The target was a ferredoxin from the Bacteroidota/Chlorobiota group, or possibly one domain of it.

Target sequence: MEKARVKLPNNVPGRYYVSEKCDGCAYCAGVAPENFGFDKPSNTYFIGRQPDTDEEIELVLEAMEDCPVDAIISMVVSCPSAMALN

Starting nanobody, numbered sequentially rather than by an antibody scheme: QVQLQESGGGLVQAGGSLRLSCAASGRTPDIRHIGWFRQAPGKEREFVATVIVRLGVTVYADFVKGRFTLSRDNAKNMVYLQMNSLKPEDTAVYYCGALGEGLKPRYGGEYDYWGQGTQVTVSS

Predicted complex (target, then binder):
Amino acid sequence: MEKARVKLPNNVPGRYYVSEKCDGCAYCAGVAPENFGFDKPSNTYFIGRQPDTDEEIELVLEAMEDCPVDAIISMVVSCPSAMALN
Amino acid sequence: QVQLQESGGGLVQAGGSLRLSCAASGRTPDIRHIGWFRQAPGKEREFVATVIVRLGVTVYADFVKGRFTLSRDNAKNMVYLQMNSLKPEDTAVYYCGALGEGLKPRYGGEYDYWGQGTQVTVSS
């Protein structure tokens, strides 16, 4: 069972985050430019804005699938859409 | 089970333009990503541009800097790379690559299918 991954510090709160596995490959920002930002000092990417449209969500999910180091993580969801409420 | 055929390469002067074409055939509905890579002699194959087929999103390498545009003709299973403002350092063999099943794309070369390549030579 995989352990919880350490979040990078610049992620805004929400369902998705970039973990410390990020190696700076830039693919995620190419896929979802509205949602990923770059932190030059650490050479890593982060979620700068959580996706809030169906289109943005699909792009972030694609970036997650395509990440070569599996650095993009979806948290356990507490939102009301497809999951039980808290 | 996917075949890719590149065309459109050639010799061009610096500042010039070329349009590369990639024809996909076979089990093309299985393609998830399709795009272009290049390899200069003695160097590793490097990513140029790809399209995520389901979403229609195009991803470009940083060195492109708006000089290249990837486009697609879904009806003909064609992918094009319009290359403008060409520089001598763009000289390479350009490969069409496609990702089909289950594997994650890896930056720099884990695509399932490759064409044989087309030579692009940019003279100064």

All structures and binding outcomes described here were computed predictions, not measurements.

The first candidate carried Leu55Arg and Thr58Ala in the binder's CDR2, which rendered it less sticky toward the target in the prediction. Neither it nor the starting design could be placed on the target with confidence, so no contacts explained the difference. The starting design remained the reference, the best design so far.

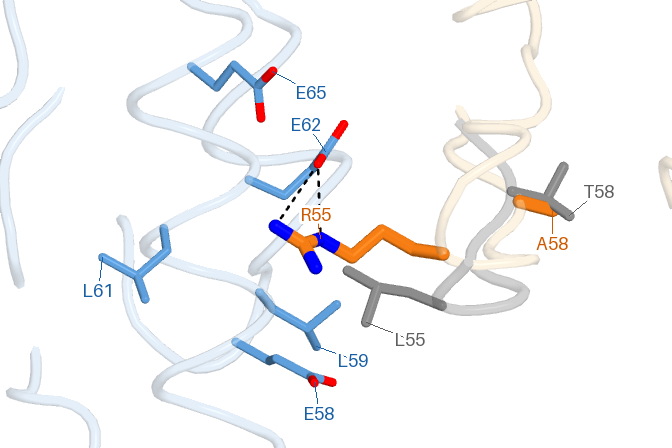
Leu55Arg and Thr58Ala are shown with target Glu58, Leu59, Glu62 and Glu65, with old side chains in gray, new ones in orange and target residues in blue. These views use one predicted model apiece and draw its polar contacts as dashes; the text follows the consensus of the predictions, so the two can differ.

Once His33Tyr was introduced in CDR1, the nanobody became a weaker predicted binder than the reference. The mutation exchanged an imidazole for a larger phenol ring, but with no reliable binding mode on either side of the change, the cause was unclear. His33 was kept.

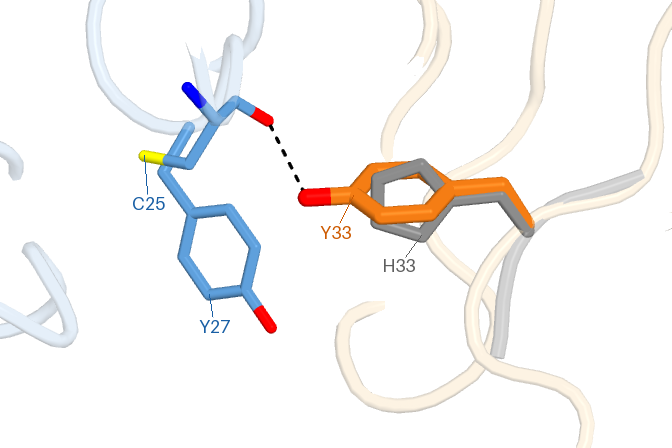
His33Tyr is shown with target Cys25 and Tyr27, with the old binder laid onto the new pose.

When Leu55Val in CDR2 was paired with Lys104Arg in CDR3, the computed verdict for binding was impairment. Both mutations were conservative, one shortening a hydrophobic side chain and the other preserving a positive charge. The binder's placement was still uncertain and offered no explanation, and both were dropped.

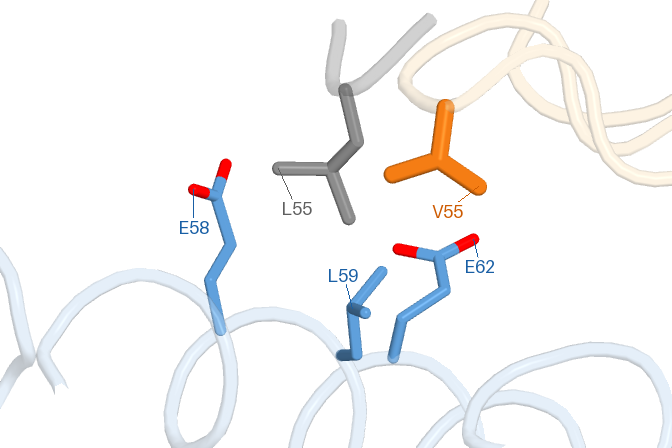
Leu55Val is shown with target Glu58, Leu59 and Glu62.

The CDR3 double mutant carrying Arg106Leu and Asp112Ala was expected to bind the target more avidly than the reference. A credible complex now emerged, in which binder Leu106 rested against target Tyr27 and Pro68, while Ala112 made no consistent contact. Those aromatic and proline rings offered a largely nonpolar surface, which plausibly suited leucine better than a charged arginine, although this comparison could not separate the two mutations. The candidate became the reference.

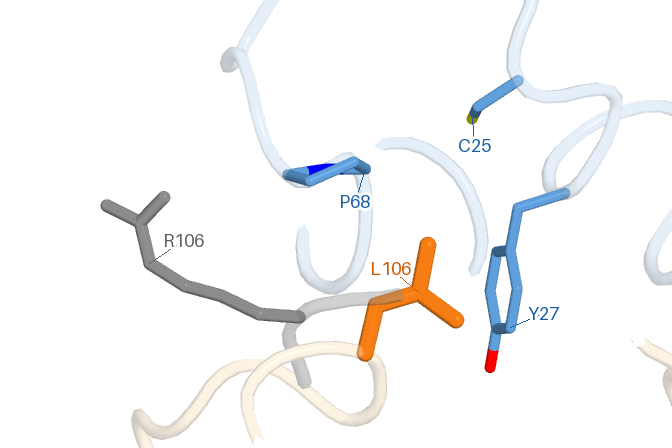
Arg106Leu is shown with target Cys25, Tyr27 and Pro68.

The reversion Leu106Arg, made on its own, left the modelled binder less sticky toward the target. Without the leucine against target Tyr27 and Pro68, the binding mode became uncertain again. Because binder Ala112 was still present, this isolated a contribution from Leu106 and showed that Asp112Ala alone was not enough to settle the complex. The reference kept its leucine.

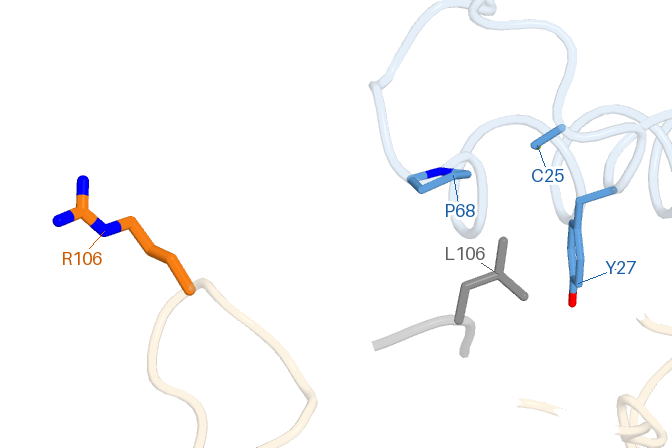
Leu106Arg is shown with target Cys25, Tyr27 and Pro68, with the variant laid onto the earlier design's pose.

With His33Arg in CDR1 and Gly100Leu in CDR3, the nanobody became a far weaker predicted binder and lost its defined placement. Binder His33 had hydrogen-bonded to target Glu62 and Asp66, whereas Gly100 had made no lasting contact. Arginine complements acidic residues in charge, but it may have been too long to reproduce the geometry of the histidine. Neither mutation was tested alone, and the candidate was set aside.

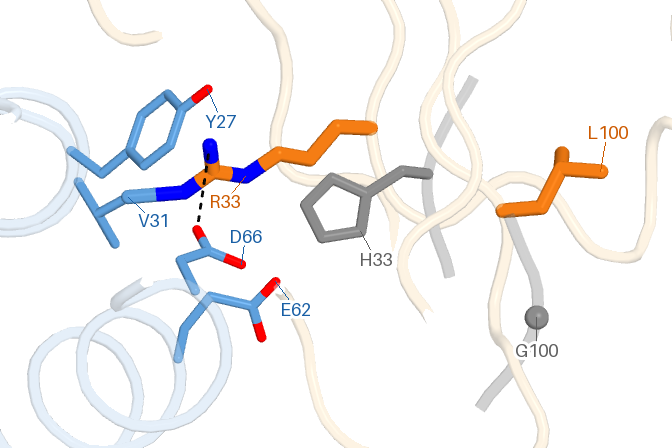
His33Arg and Gly100Leu are shown with target Tyr27, Val31, Glu62 and Asp66.

For Ile52Tyr in CDR2, the predicted verdict for binding was essentially no change. The isoleucine had lain against target Val31 and Glu62, while the tyrosine hydrogen-bonded to Glu58 and touched Leu59 and Glu62. Elsewhere, binder Arg54, Val57 and Lys104 gained packing against target Glu58, Leu59 and Asp66, respectively, and binder Leu55 lost its contact with Glu62. The gains and losses apparently cancelled, and Ile52 stayed.

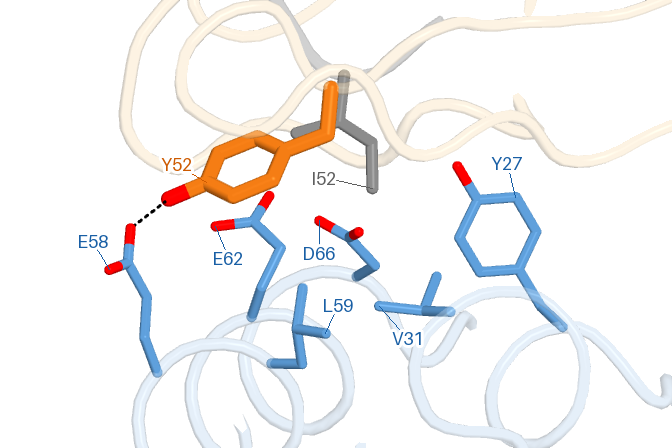
Ile52Tyr is shown with target Val31, Glu58, Leu59 and Glu62.

The mutant combining Leu55Asn in CDR2 with Tyr107Thr in CDR3 was expected to bind far less avidly than the reference. Binder Leu55 had leaned on Glu58, Leu59 and Glu62 along a target helix. Binder Tyr107 had both covered target Pro68 and hydrogen-bonded to its backbone. The smaller polar replacements probably weakened two separate parts of the interface at once, and no dependable complex was obtained. Neither was retained.

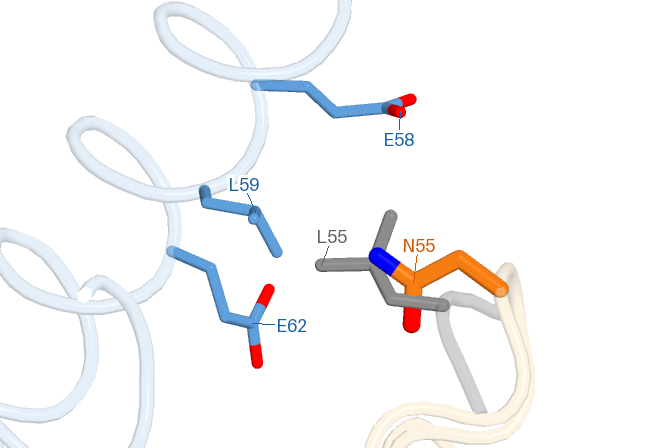
Leu55Asn is shown with target Glu58, Leu59 and Glu62.

Together, Leu106Arg and Tyr107Ser in CDR3 rendered the binder much less sticky in the prediction. The original neighbours had jointly covered target Pro68, with the leucine also reaching Tyr27, and their replacement left no clear binding mode. The drop was larger than for Leu106Arg alone, which suggested that the ring and hydrogen bond of binder Tyr107 made their own contribution. The reference was unchanged.

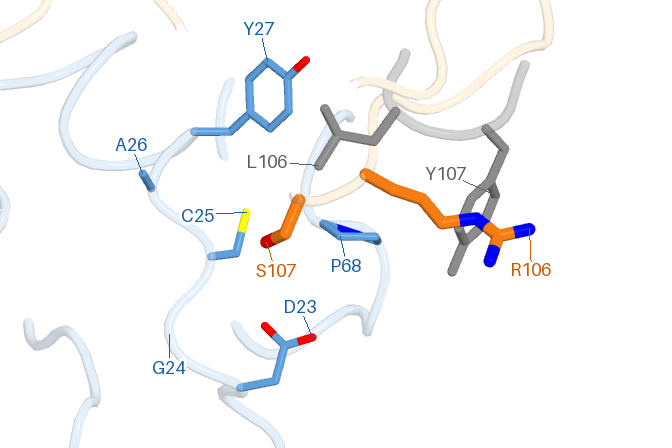
Leu106Arg and Tyr107Ser are shown with target Cys25, Ala26, Tyr27 and Pro68.

Once Arg54Phe and Val59Gln were introduced in CDR2, computed binding became far weaker and the complex was no longer well defined. Binder Arg54 had formed salt bridges with target Glu58 and Glu62, which phenylalanine could not supply. Binder Val59 had nestled against target Tyr27, Gly30 and Val31, a nonpolar patch unlikely to welcome a longer, polar glutamine. Either loss could have been responsible, and both mutations were discarded.

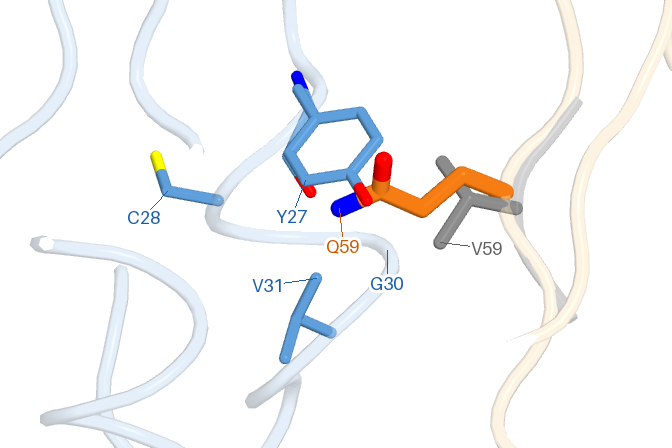
Val59Gln is shown with target Tyr27, Gly30 and Val31, with the variant laid onto the earlier design's pose.

When Arg32Tyr in CDR1 was combined with Val59Pro in CDR2, the predicted verdict was severe impairment, with no reliable placement. Binder Arg32 had made salt bridges to target Glu62, Glu65 and Asp66, so tyrosine removed a positive charge from an acidic cluster. Proline may also have distorted the backbone that held binder Val59 against target Tyr27, Gly30 and Val31. The effects could not be separated, and the pair was dropped.

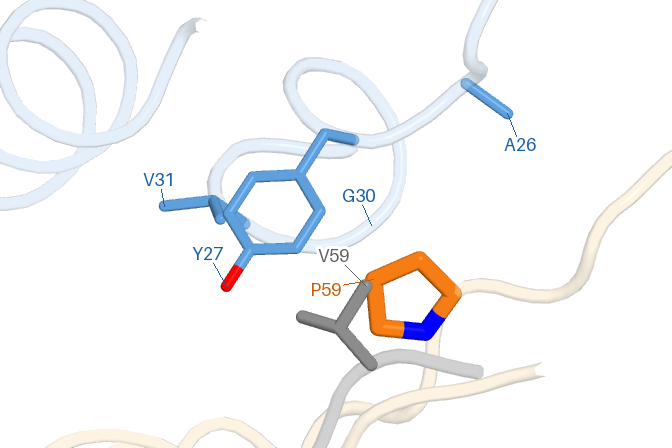
Val59Pro is shown with target Ala26, Tyr27, Gly30 and Val31.

The Gly108Ser mutant, altered in CDR3, was expected to bind more avidly than the reference. Neither glycine nor serine touched the target consistently, so the contacts did not explain the gain. Serine allows fewer backbone conformations and might have steadied the loop beside binder Leu106 and Tyr107. This candidate became the reference.

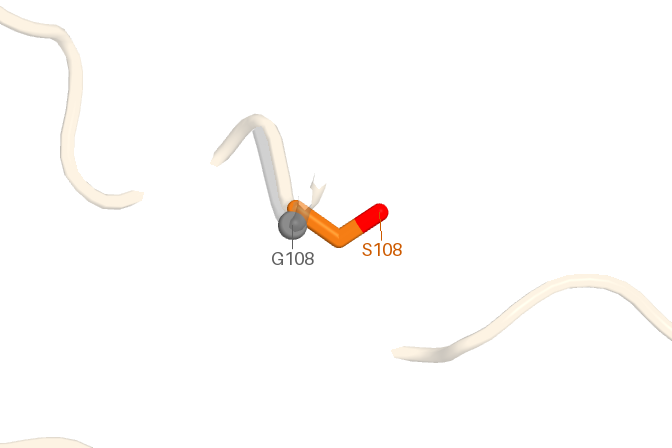
Gly108Ser is shown, with no target residue close enough to be drawn.

Adding Gly100Leu and Leu103Ser in CDR3 rendered the modelled binder stickier toward the target. Binder Leu103 had only grazed target Asp66, and neither new residue made a persistent contact, so the benefit had no direct explanation and could not be assigned to either. Both were carried into the new reference. Since Gly100Leu was tolerated here, His33Arg became the likelier cause of the earlier loss when those two were paired.

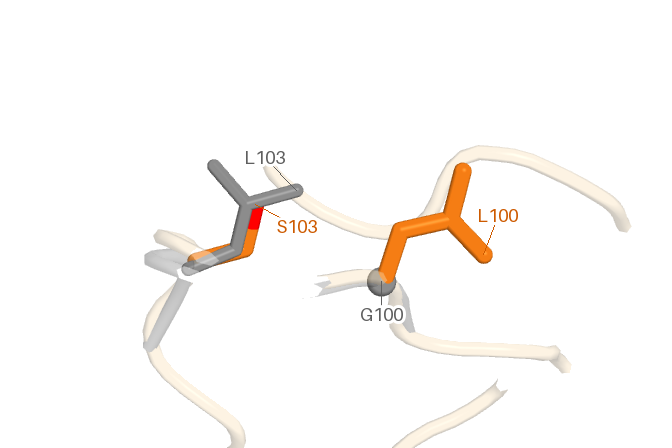
Gly100Leu and Leu103Ser are shown, with no target residue near enough to be drawn.

With Leu55Tyr in CDR2, the nanobody became neither an appreciably tighter nor a weaker predicted binder. In this reference the leucine touched target Glu58 and Glu62, and the tyrosine kept both contacts while adding Leu59. Binder Val57 also reached Leu59, but binder Arg54 lost its salt bridge to Glu58. The position seemed to accept a large ring, with the added packing perhaps offset by the lost charge pair. Leu55 was kept.

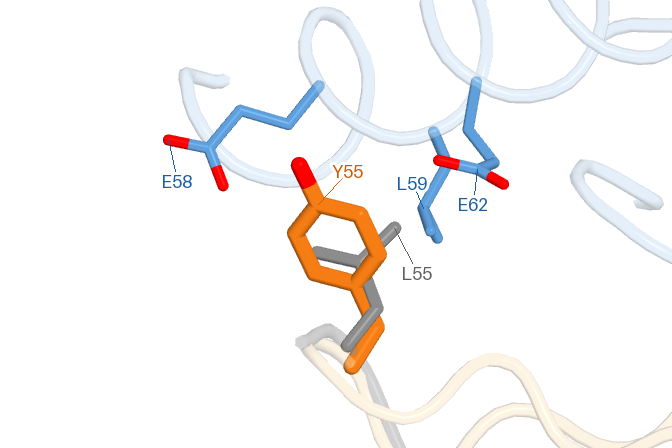
Leu55Tyr is shown with target Glu58, Leu59 and Glu62.

For His33Ser in CDR1 together with Thr50Val in CDR2, the computed verdict was a large impairment, and the binding mode became uncertain. Binder Thr50 had merely brushed target Tyr27, while His33 had hydrogen-bonded to target Glu62 and Asp66. Serine was probably too short to span those acids, though a cost from Thr50Val could not be excluded. Neither mutation was carried forward.

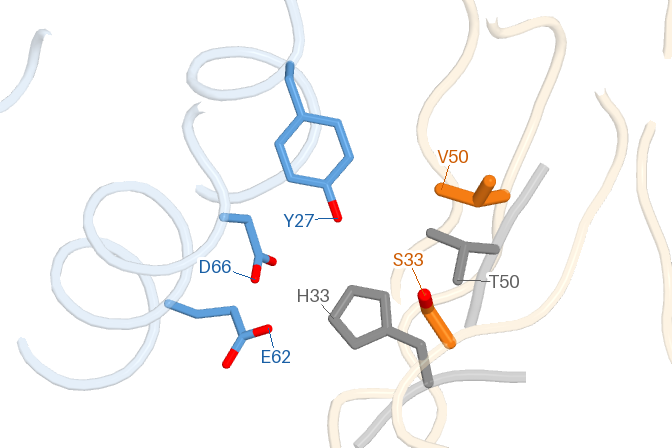
His33Ser and Thr50Val are shown with target Tyr27, Glu62 and Asp66.

The mutant with Arg32Tyr in CDR1 and Leu55Asn in CDR2 was expected to bind far less avidly than the reference. Binder Tyr32 still reached the target's acidic cluster, but offered hydrogen bonds to Glu62 and Asp66 and some packing where arginine had formed salt bridges. Binder Asn55 only skimmed target Glu58 and Leu59, where leucine had sat against Glu58 and Glu62. Binder His33 also lost its hydrogen bond to target Glu62, and binder Ile52 its contact with target Val31. Neutral polar groups appeared to be poor substitutes for charge and bulk, and the reference stood.

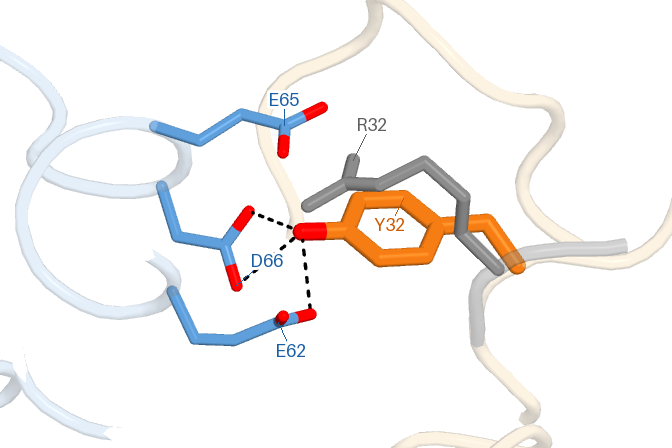
Arg32Tyr is shown with target Glu62, Glu65 and Asp66.

Val59Ile in CDR2 and Glu101Tyr in CDR3 left the binder less sticky in the prediction. Isoleucine met target Tyr27, Gly30 and Val31 as valine had. Tyrosine removed a negative charge that had been close to target Glu65, but found no stable contact of its own. Meanwhile, binder Leu55 lost its packing against target Glu58. A small shift of CDR2 may have outweighed any relief of repulsion, but the contacts did not settle the cause. Both mutations were dropped.

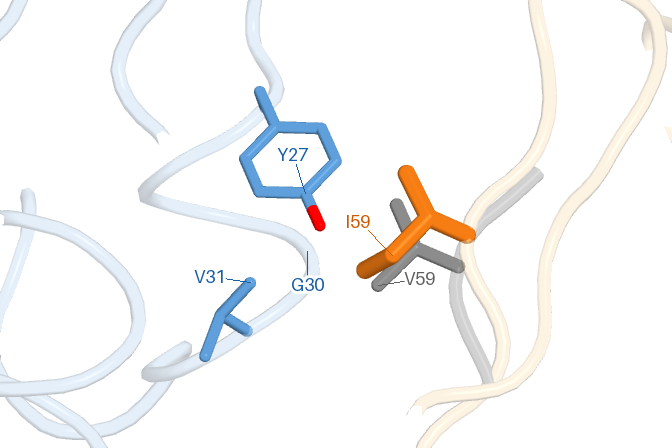
Val59Ile is shown with target Tyr27, Gly30 and Val31.

Once Leu106Phe and Tyr107Arg were introduced in CDR3, the nanobody became a much weaker predicted binder. Phenylalanine retained the leucine's contact with target Tyr27 but not with Pro68. Arginine still lay against Pro68 but lacked the tyrosine's hydrogen bond to its backbone. This patch therefore seemed to need a particular shape as well as hydrophobicity, although the two effects were not separated. The candidate was not adopted.

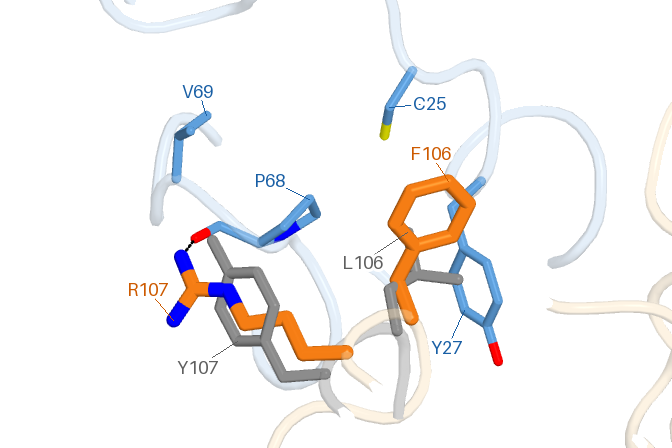
Leu106Phe and Tyr107Arg are shown with target Cys25, Tyr27, Pro68 and Val69.

The best design overall carried Gly100Leu, Leu103Ser, Arg106Leu, Gly108Ser and Asp112Ala, all in CDR3. Its predicted binding was far better than that of the starting design, and its interface was modelled with moderate confidence.

Final sequence: QVQLQESGGGLVQAGGSLRLSCAASGRTPDIRHIGWFRQAPGKEREFVATVIVRLGVTVYADFVKGRFTLSRDNAKNMVYLQMNSLKPEDTAVYYCGALLEGSKPLYSGEYAYWGQGTQVTVSS

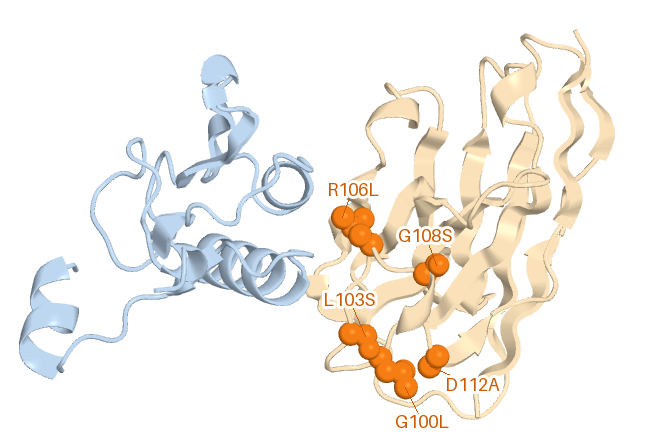
The whole final complex is shown with the target in pale blue, the binder in pale orange and the side chains that differ from the start as orange spheres.

The predictions favored a binder that covered the target's nonpolar patches and complemented its acidic helix. On the nonpolar side, this meant leucine at binder position 106 against target Tyr27 and Pro68, tyrosine at 107 against Pro68 and its backbone, and a compact valine at 59 against Tyr27, Gly30 and Val31. Binder Pro105 added packing against target Tyr27 and Asp66, while binder Lys104 paired with target Asp70 and hydrogen-bonded to the backbone of Glu65 and Cys67.

Along the target helix bearing Glu58, Glu62, Glu65 and Asp66, the predictions favored positive charge at binder positions 32 and 54, a hydrogen-bonding histidine at 33, and sizeable hydrophobic side chains at 52 and 55, where tyrosine did about as well as the originals. They also favored binder Ser108 and the pairing of Leu100 with Ser103, none of which held a steady contact. The clearest thing to avoid was arginine at 106. On the less direct evidence of paired mutations, the predictions also disfavored removing the charge at 32 or 54, placing asparagine at 55, or replacing Val59 or Tyr107.